# Mutational analysis of a minibinder against a Gilliamella CDI immunity protein

The target is a CDI immunity protein domain-containing protein from Gilliamella.

Target sequence: MSNKIEWLSKVEKYIIENGGVDLYYLLETMYNEEKMNFLQFIYDASRGIGCDVHEGLGYALDQDYDSPDDFKNVDFYVGEMDSSELTPQHFVELMQVISDSYIDAHPKDKASIEHYMSKLRERYS

Starting binder sequence: DEEILRRLEEYEQRQRQRIEFYYQRRLRYEGANDPAAAQEILDEYQKRLEEFENFMDRVFRLFRQ

This is the structural model for those sequences.
Amino acid sequence: MSNKIEWLSKVEKYIIENGGVDLYYLLETMYNEEKMNFLQFIYDASRGIGCDVHEGLGYALDQDYDSPDDFKNVDFYVGEMDSSELTPQHFVELMQVISDSYIDAHPKDKASIEHYMSKLRERYS
Amino acid sequence: DEEILRRLEEYEQRQRQRIEFYYQRRLRYEGANDPAAAQEILDEYQKRLEEFENFMDRVFRLFRQ
């Protein structure tokens, strides 16, 4: 396809406007590093598990902490430095917008994505 | 309005500083007395910085139009 990440770019402006610039950059970088697997990404997120995209970029969710109760905000990090104002609830809403666009482009994955989004929403309600 | 552009400018400055800090630290600890490792770290730093700068340039163009 001439536009291999069309489903993500369709929501770029919205995600960035609404506090998701780190999330968008992480996903775009994941694609550019040829590591994009959105099903795996949302599955891990539904279990509270973040990821590393490369040796300088990643994000963390509650199960990435030694004590998950220390998890307060979704942290996007460069090495050991982190800073984020993205609440888990807002993260879930951004992930819903991204997931809807992904489903439009990948309709056969709809049931799996909806299941993982349901678990993610339950986890950070 | 201008609020989103201001927030993006602050974000860009912060992230540039974080990238610089990370690679300066790697250079100090992994590149000390190892010129080949130091060069690889500097090359990676330039690559990651350029990737981020290109991303931010596209984002600014998106919101300046």

All structures and binding outcomes here come from computation rather than experiment.

## 1. Mutant R25H

Binder R25, in helix 1, forms a salt bridge with target E80. In the R25H mutant, the predicted hold on the target is much stronger than in the starting design. H25 makes no stable contact, so the contacts leave the gain unexplained. This mutant becomes the incumbent, the best design so far.

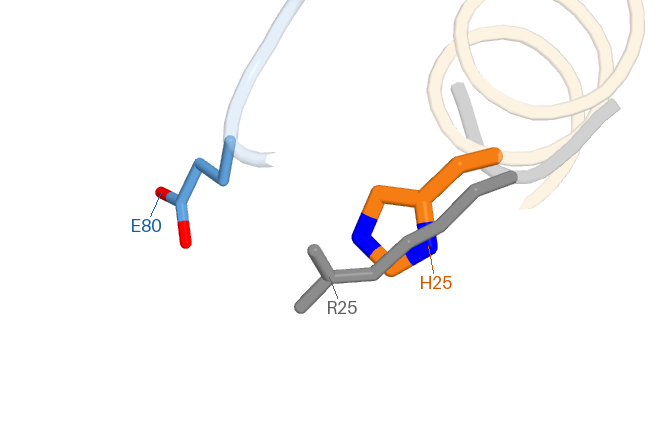
R25H near target E80, with the old side chain gray, the new one orange and the target blue. In every panel, a dashed line is a polar contact in that particular model; the text counts only contacts that most of the models share.

## 2. Mutant Q15T+Y22F

In helix 1, binder Q15 grazes target D22 and V78, while binder Y22 rests against target E55, G56 and G79. Predicted recognition is far poorer than in the incumbent. No reliable pose emerges, and the effects of the two mutations cannot be separated. Neither is kept.

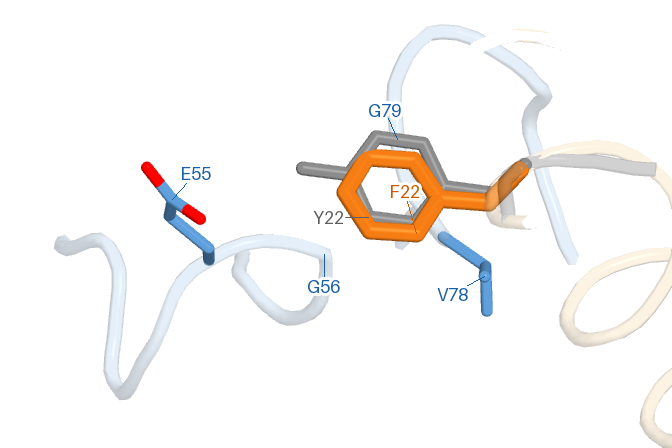
Y22F overlaid on the earlier pose, with target E55, G56, V78 and G79.

## 3. Mutant R14G+R58K

Binder R14 (helix 1) brushes target S83, and binder R58 (helix 2) forms salt bridges with target E12 and E28. The pair pushes predicted binding sharply downward and is discarded. The binder cannot be placed with confidence. Glycine may destabilize helix 1, or lysine may bridge two carboxylates less well than arginine.

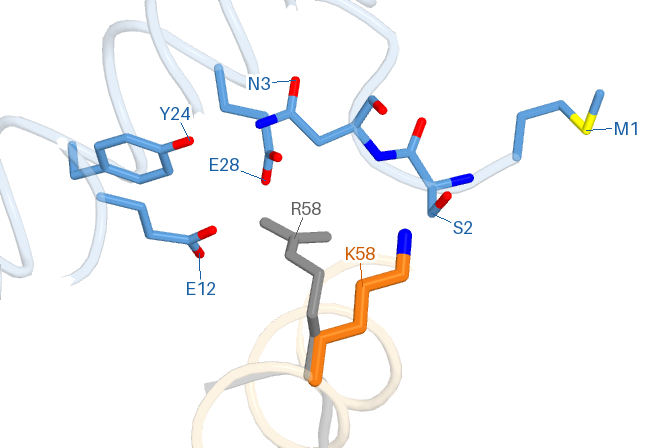
R58K overlaid on the earlier pose, with target E12, Y24 and E28.

## 4. Mutant I4L

Binder I4, near the start of helix 1, lies against target E17. The mutant is predicted to bind more weakly than the incumbent, which stays. L4 keeps that contact and binder Y22 gains a hydrogen bond to target E55, so the contacts do not account for the decline.

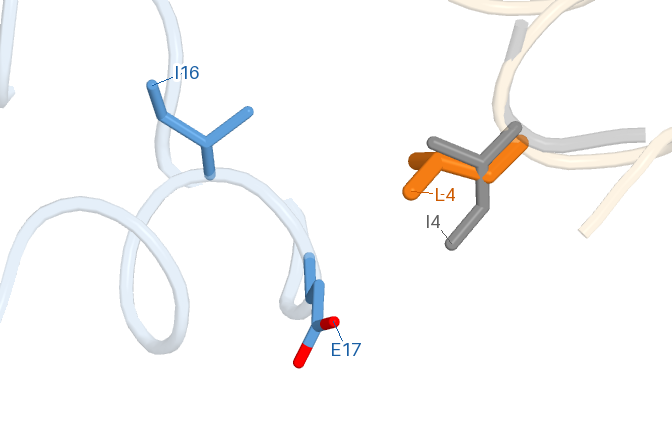
I4L beside target I16 and E17.

## 5. Mutant R48D

Binder R48, in helix 2, forms a salt bridge with target E33 and leans on target H54. Placed in the incumbent, R48D appears unfavorable to computed binding and is dropped. D48 only skims target Y25 and H54. The likely cost is the loss of a long, positive side chain that pairs with target E33.

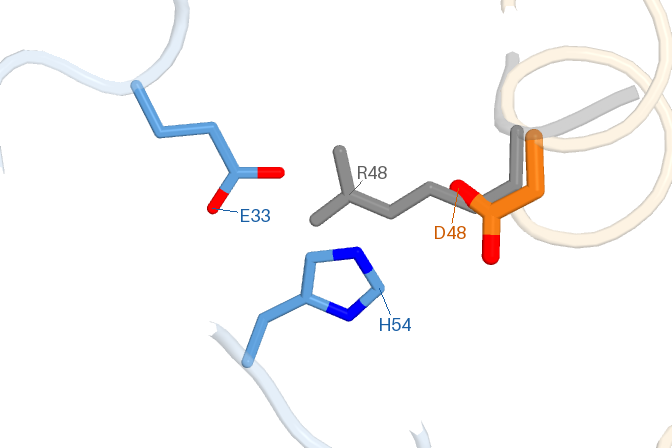
R48D with target E33 and H54.

## 6. Mutant F63D

Binder F63, near the end of helix 2, covers target K13, I16 and E17. The mutant's modelled hold on the target is much weaker, and F63 stays. D63 gives up that packing and puts a negative charge near target E17, probably adding repulsion to the loss of nonpolar contact.

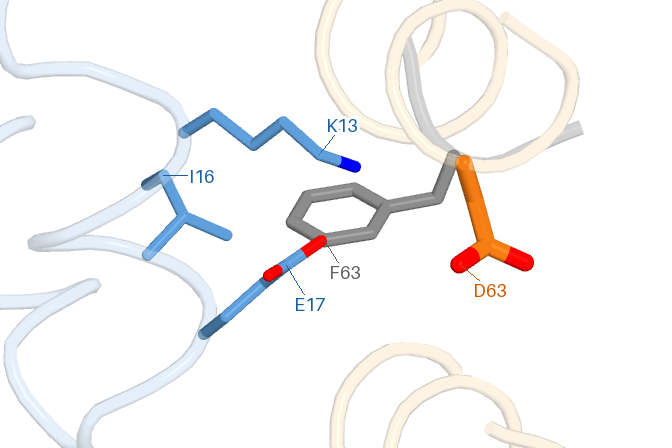
F63D with target K13, I16 and E17.

## 7. Mutant E51L+R58K

In helix 2, binder E51 sits near the like-charged target E33, while binder R58 bridges target E12 and E28. Computed recognition falls far below the incumbent's, and the pair is set aside. L51 has no lasting contact and K58 retains both salt bridges, so the contacts offer no clear cause.

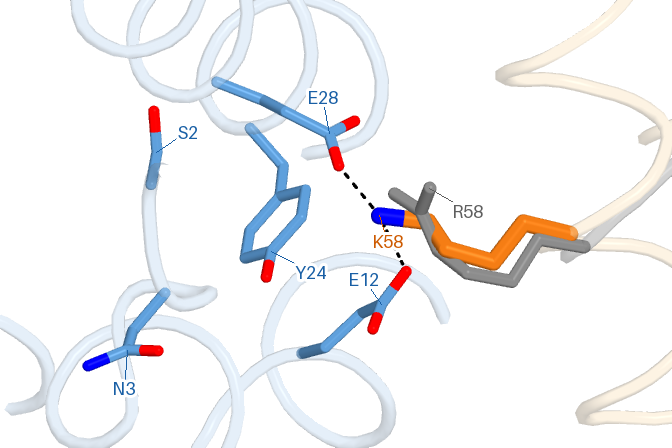
R58K with target E12, Y24 and E28.

## 8. Mutant Y23S+L62R

Binder Y23 (helix 1) has marginal contact with target E55, and binder L62 (helix 2) nestles against target E12 and K13. These mutations drive expected binding steeply down and are not retained. No dependable pose is found. Arginine may be unwelcome beside target K13, or serine may weaken helix 1.

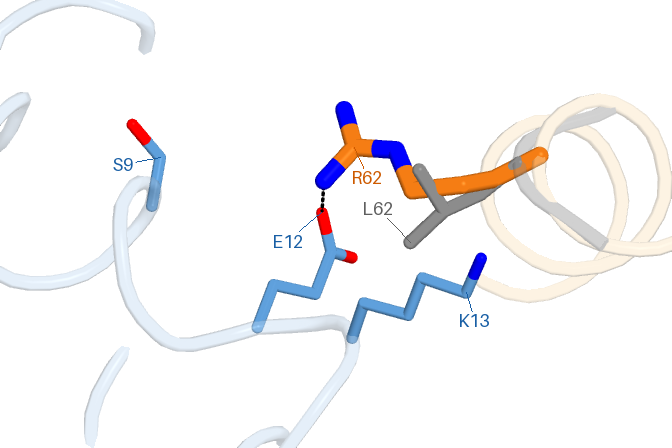
L62R with target S9, E12 and K13.

## 9. Mutant Y11F+R48Q

Binder Y11, in helix 1, contacts target V21 and D22, hydrogen-bonding to the latter. Binder R48 engages target E33 and H54. Against the incumbent, the mutant is predicted to bind far more weakly and is rejected.

F11 touches target V21, D22 and Y25 without the hydrogen bond, and Q48 has no steady partner. Binder L8 gains contact with target V21 and binder R14 pairs with target D22, but binder Y22 leaves target G79 and binder R26 loses its salt bridge to target E55. The lost polar contacts plausibly outweigh the gains, though neither mutation is isolated.

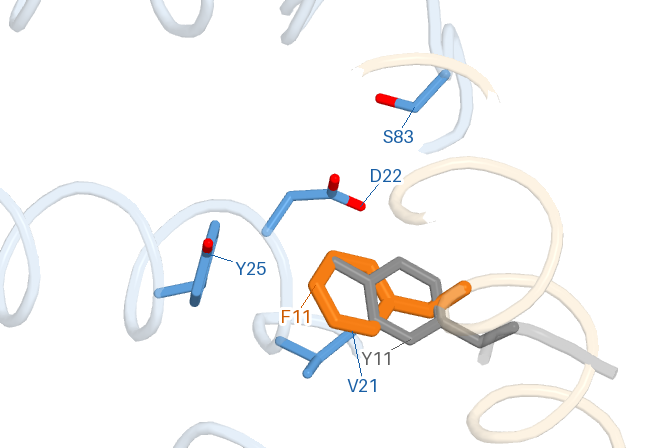
Y11F with target V21, D22, Y25 and S83.

## 10. Mutant I4V+R48E

Binder I4 touches target E17, and binder R48 contacts target E33 and H54. The combination seems unfavorable to predicted binding, so the incumbent stands. V4 loses its contact, E48 hydrogen-bonds to target H54 but lacks the salt bridge, and binder D1 approaches the like-charged target E17. The missing bridge may contribute, as with R48D.

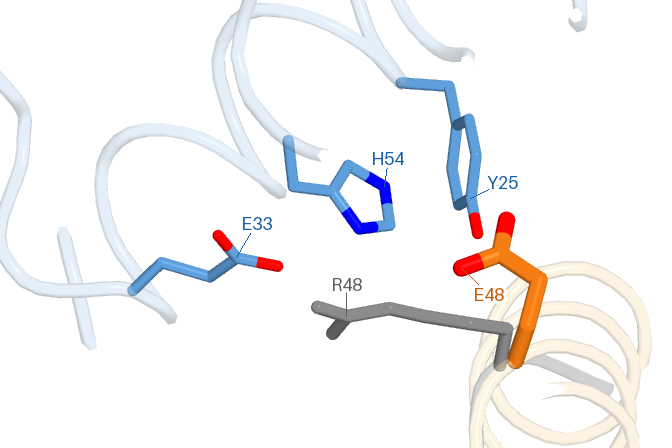
R48E with target Y25, E33 and H54.

## 11. Mutant Q15T+F21R

In helix 1, binder Q15 lightly touches target D22 and V78, and binder F21 rests on target M81. The mutant's predicted hold is much stronger, and it becomes the incumbent.

T15 packs against target V78, while R21 lies along target E80 and forms a salt bridge with it. Binder I19 also reaches target V78, binder R18 gains a backbone-to-backbone hydrogen bond with target E80, and binder Y22 hydrogen-bonds to target E55. Helix 1 probably fits the acidic loop and adjoining valine better, but the credit belongs to the pair.

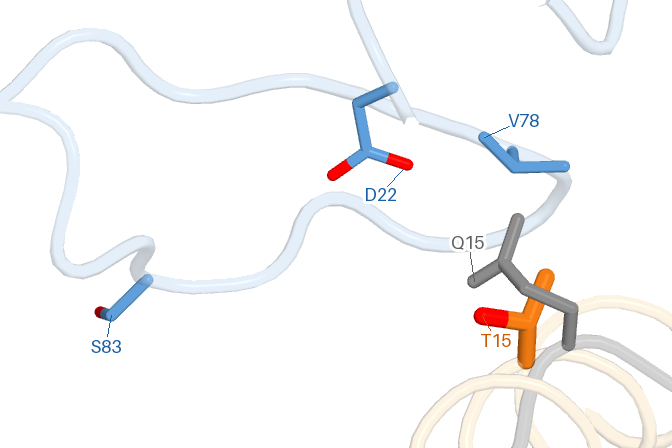
Q15T with target D22, V78 and S83.

## 12. Mutant Y22F+H25R

Binder Y22 contacts target E55, G56 and G79, with a hydrogen bond to the first, while binder H25 has no stable partner. Predicted recognition improves over the incumbent, and both mutations are carried forward.

F22 keeps the packing without the hydrogen bond, R25 restores the salt bridge to target E80, and binder R18 now packs against that glutamate too. Arginine fared worse than histidine in mutant 1, so its value may depend on neighbors such as binder R21. Alternatively, Y22F may supply the gain.

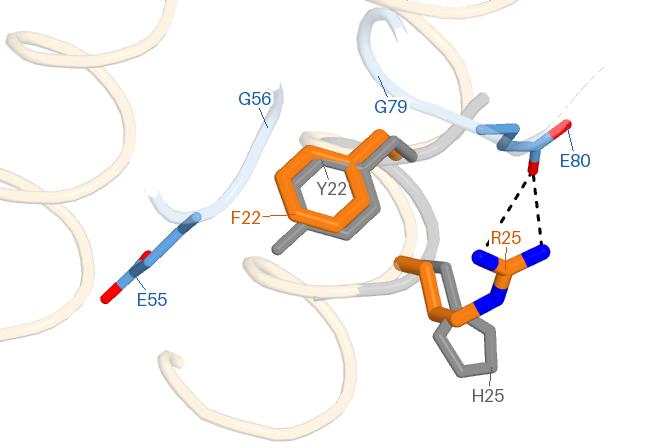
Y22F+H25R with target E55, G56, G79 and E80.

## 13. Mutant R48Y+V59I

In helix 2, binder R48 engages target E33 and H54, and binder V59 sits against target I16. The pair pushes modelled binding downward and is not adopted.

Y48 spreads over target Y25, H54, G56 and V78 and hydrogen-bonds to the target backbone at G56 and G79. I59 touches target E12 as well as I16. These additions may fail to repay the lost salt bridge and the loss of binder R18's packing against target E80.

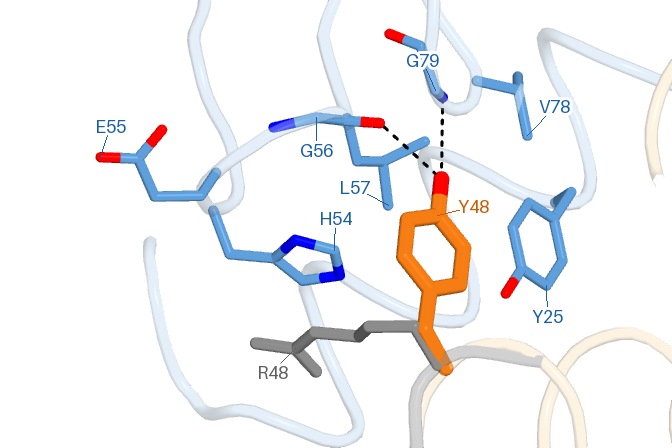
R48Y with target Y25, H54, G56, V78 and G79.

## 14. Mutant R48N+F63M

Binder R48 contacts target E33 and H54, and binder F63 covers target K13, I16 and E17. Compared with the incumbent, the mutant is expected to bind more weakly and is dropped.

M63 preserves the packing, but N48 only grazes target Y25, H54 and E55. Binder K47 takes up a salt bridge with target E33, while binder R18 stops packing against target E80. The lysine may be an incomplete substitute for arginine, although F63M could also contribute.

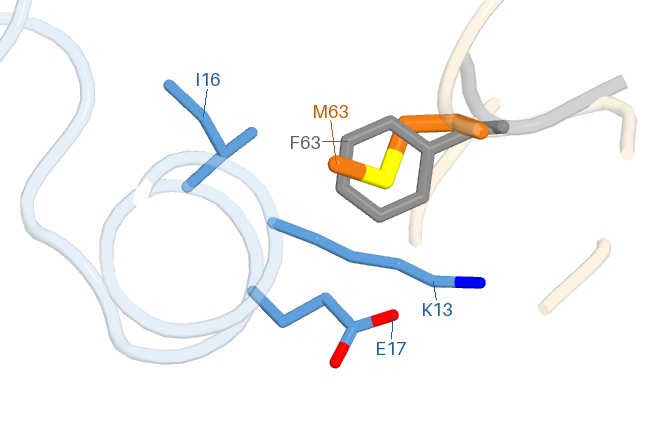
F63M with target K13, I16 and E17.

## 15. Mutant R25L+E53Q

Binder R25 pairs with target E80, whereas binder E53, in helix 2, has no consistent target contact. In the incumbent, these mutations appear highly unfavorable to predicted binding, and neither is kept. No reliable pose results. R25L is the likelier cause, since it removes a direct interaction.

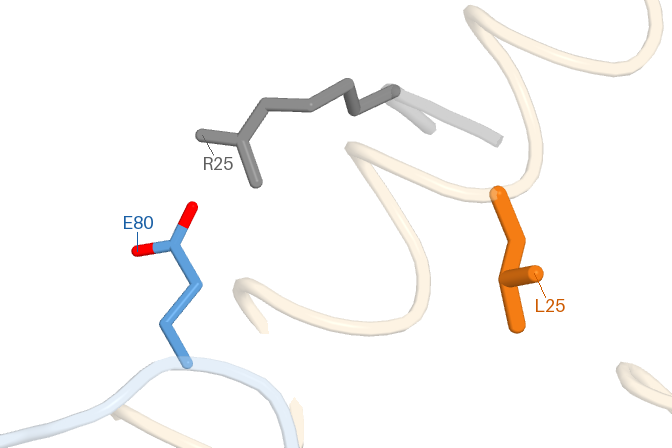
R25L overlaid on the earlier pose, with target E80.

## 16. Mutant F22H

Binder F22 lies over target E55, G56 and G79. The mutant's computed hold is essentially unchanged, and the incumbent remains. H22 hydrogen-bonds to target E55 and still packs against target G79, so a polar contact may offset the reduced packing.

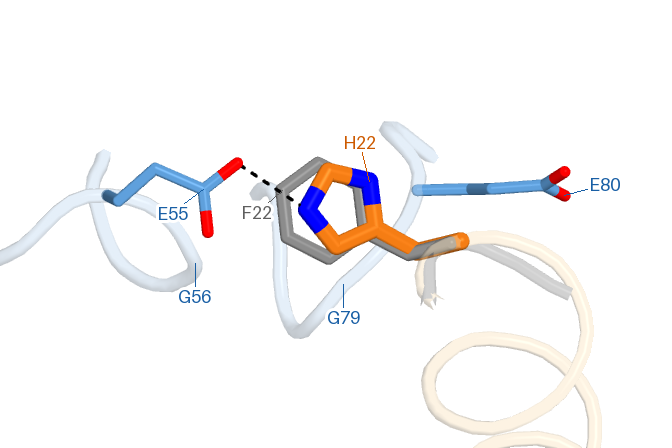
F22H with target E55, G56, G79 and E80.

## 17. Mutant R25L

Binder R25, the salt-bridge partner of target E80, is now mutated alone. Predicted recognition is far poorer than in the incumbent, so R25 stays. The pose is again uncertain, showing that R25L suffices for a drop like that of mutant 15. Because histidine did well without the bridge in an earlier background, lost charge may be only part of the reason: nonpolar leucine may also suit this acidic site poorly.

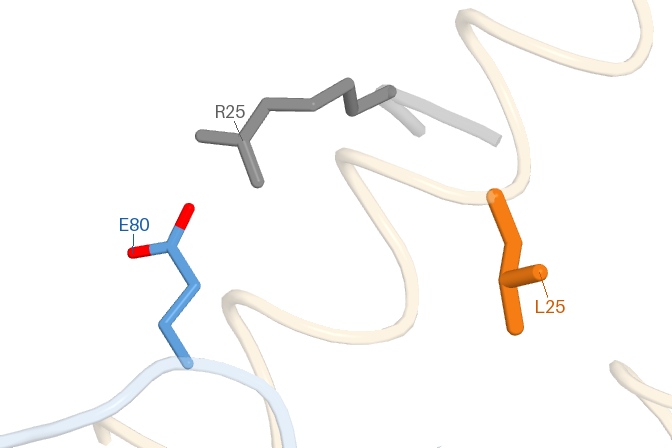
R25L superimposed on the earlier pose, beside target E80.

## 18. Mutant R21K+V59G

Binder R21 packs and pairs with target E80, and binder V59 contacts target I16. Together the mutations push predicted binding far downward and are rejected. Neither new residue holds a contact, the pose shifts, and binder R18 loses its hydrogen bonds to the target backbone at F76 and E80. Lysine may anchor the loop poorly, while glycine removes packing and may loosen helix 2. Their shares are unresolved.

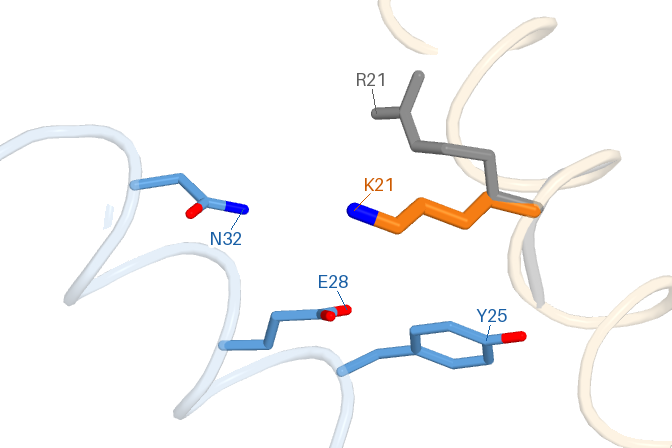
R21K with the old binder overlaid on the new pose, showing target Y25, E28 and N32.

## Final design and what the target favors

The best design is mutant 12, which differs from the start by Q15T+F21R+Y22F. Its interface is confidently modelled, and its predicted binding is far better than that of the starting design.

Final binder sequence: DEEILRRLEEYEQRTRQRIERFYQRRLRYEGANDPAAAQEILDEYQKRLEEFENFMDRVFRLFRQ

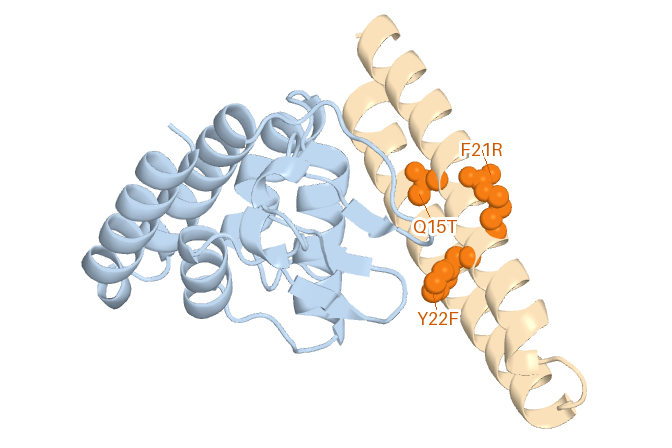
The final complex, with the target pale blue, the binder pale orange and side chains that differ from the start as orange spheres.

The predictions favor a binder that meets this acidic surface with arginines and covers its nonpolar patches. On helix 1, binder R21 and R25 pair with target E80, and binder R14 and R18 with target D82, with R18 also bonding to the target backbone. Position 25 appears context dependent, since histidine is preferred in the starting background. Binder T15 and I19 cover target V78, and binder Y11 hydrogen-bonds to target D22. Position 22 accepts a phenylalanine or histidine ring beside target G79.

On helix 2, the predictions favor binder R48 opposite target E33 and binder R58 between target E12 and E28. The hydrophobic binder residues F52, F55, V59, L62 and F63 line the target's helices, including I16, V21, Y24 and Y25.

They disfavor acidic residues at binder positions 48 and 63 and leucine at 4 or 25. Lysine at 21 or 58, glycine at 14 or 59 and arginine at 62 also look risky, although they occur only in double mutants. Added contacts alone do not ensure better predicted binding.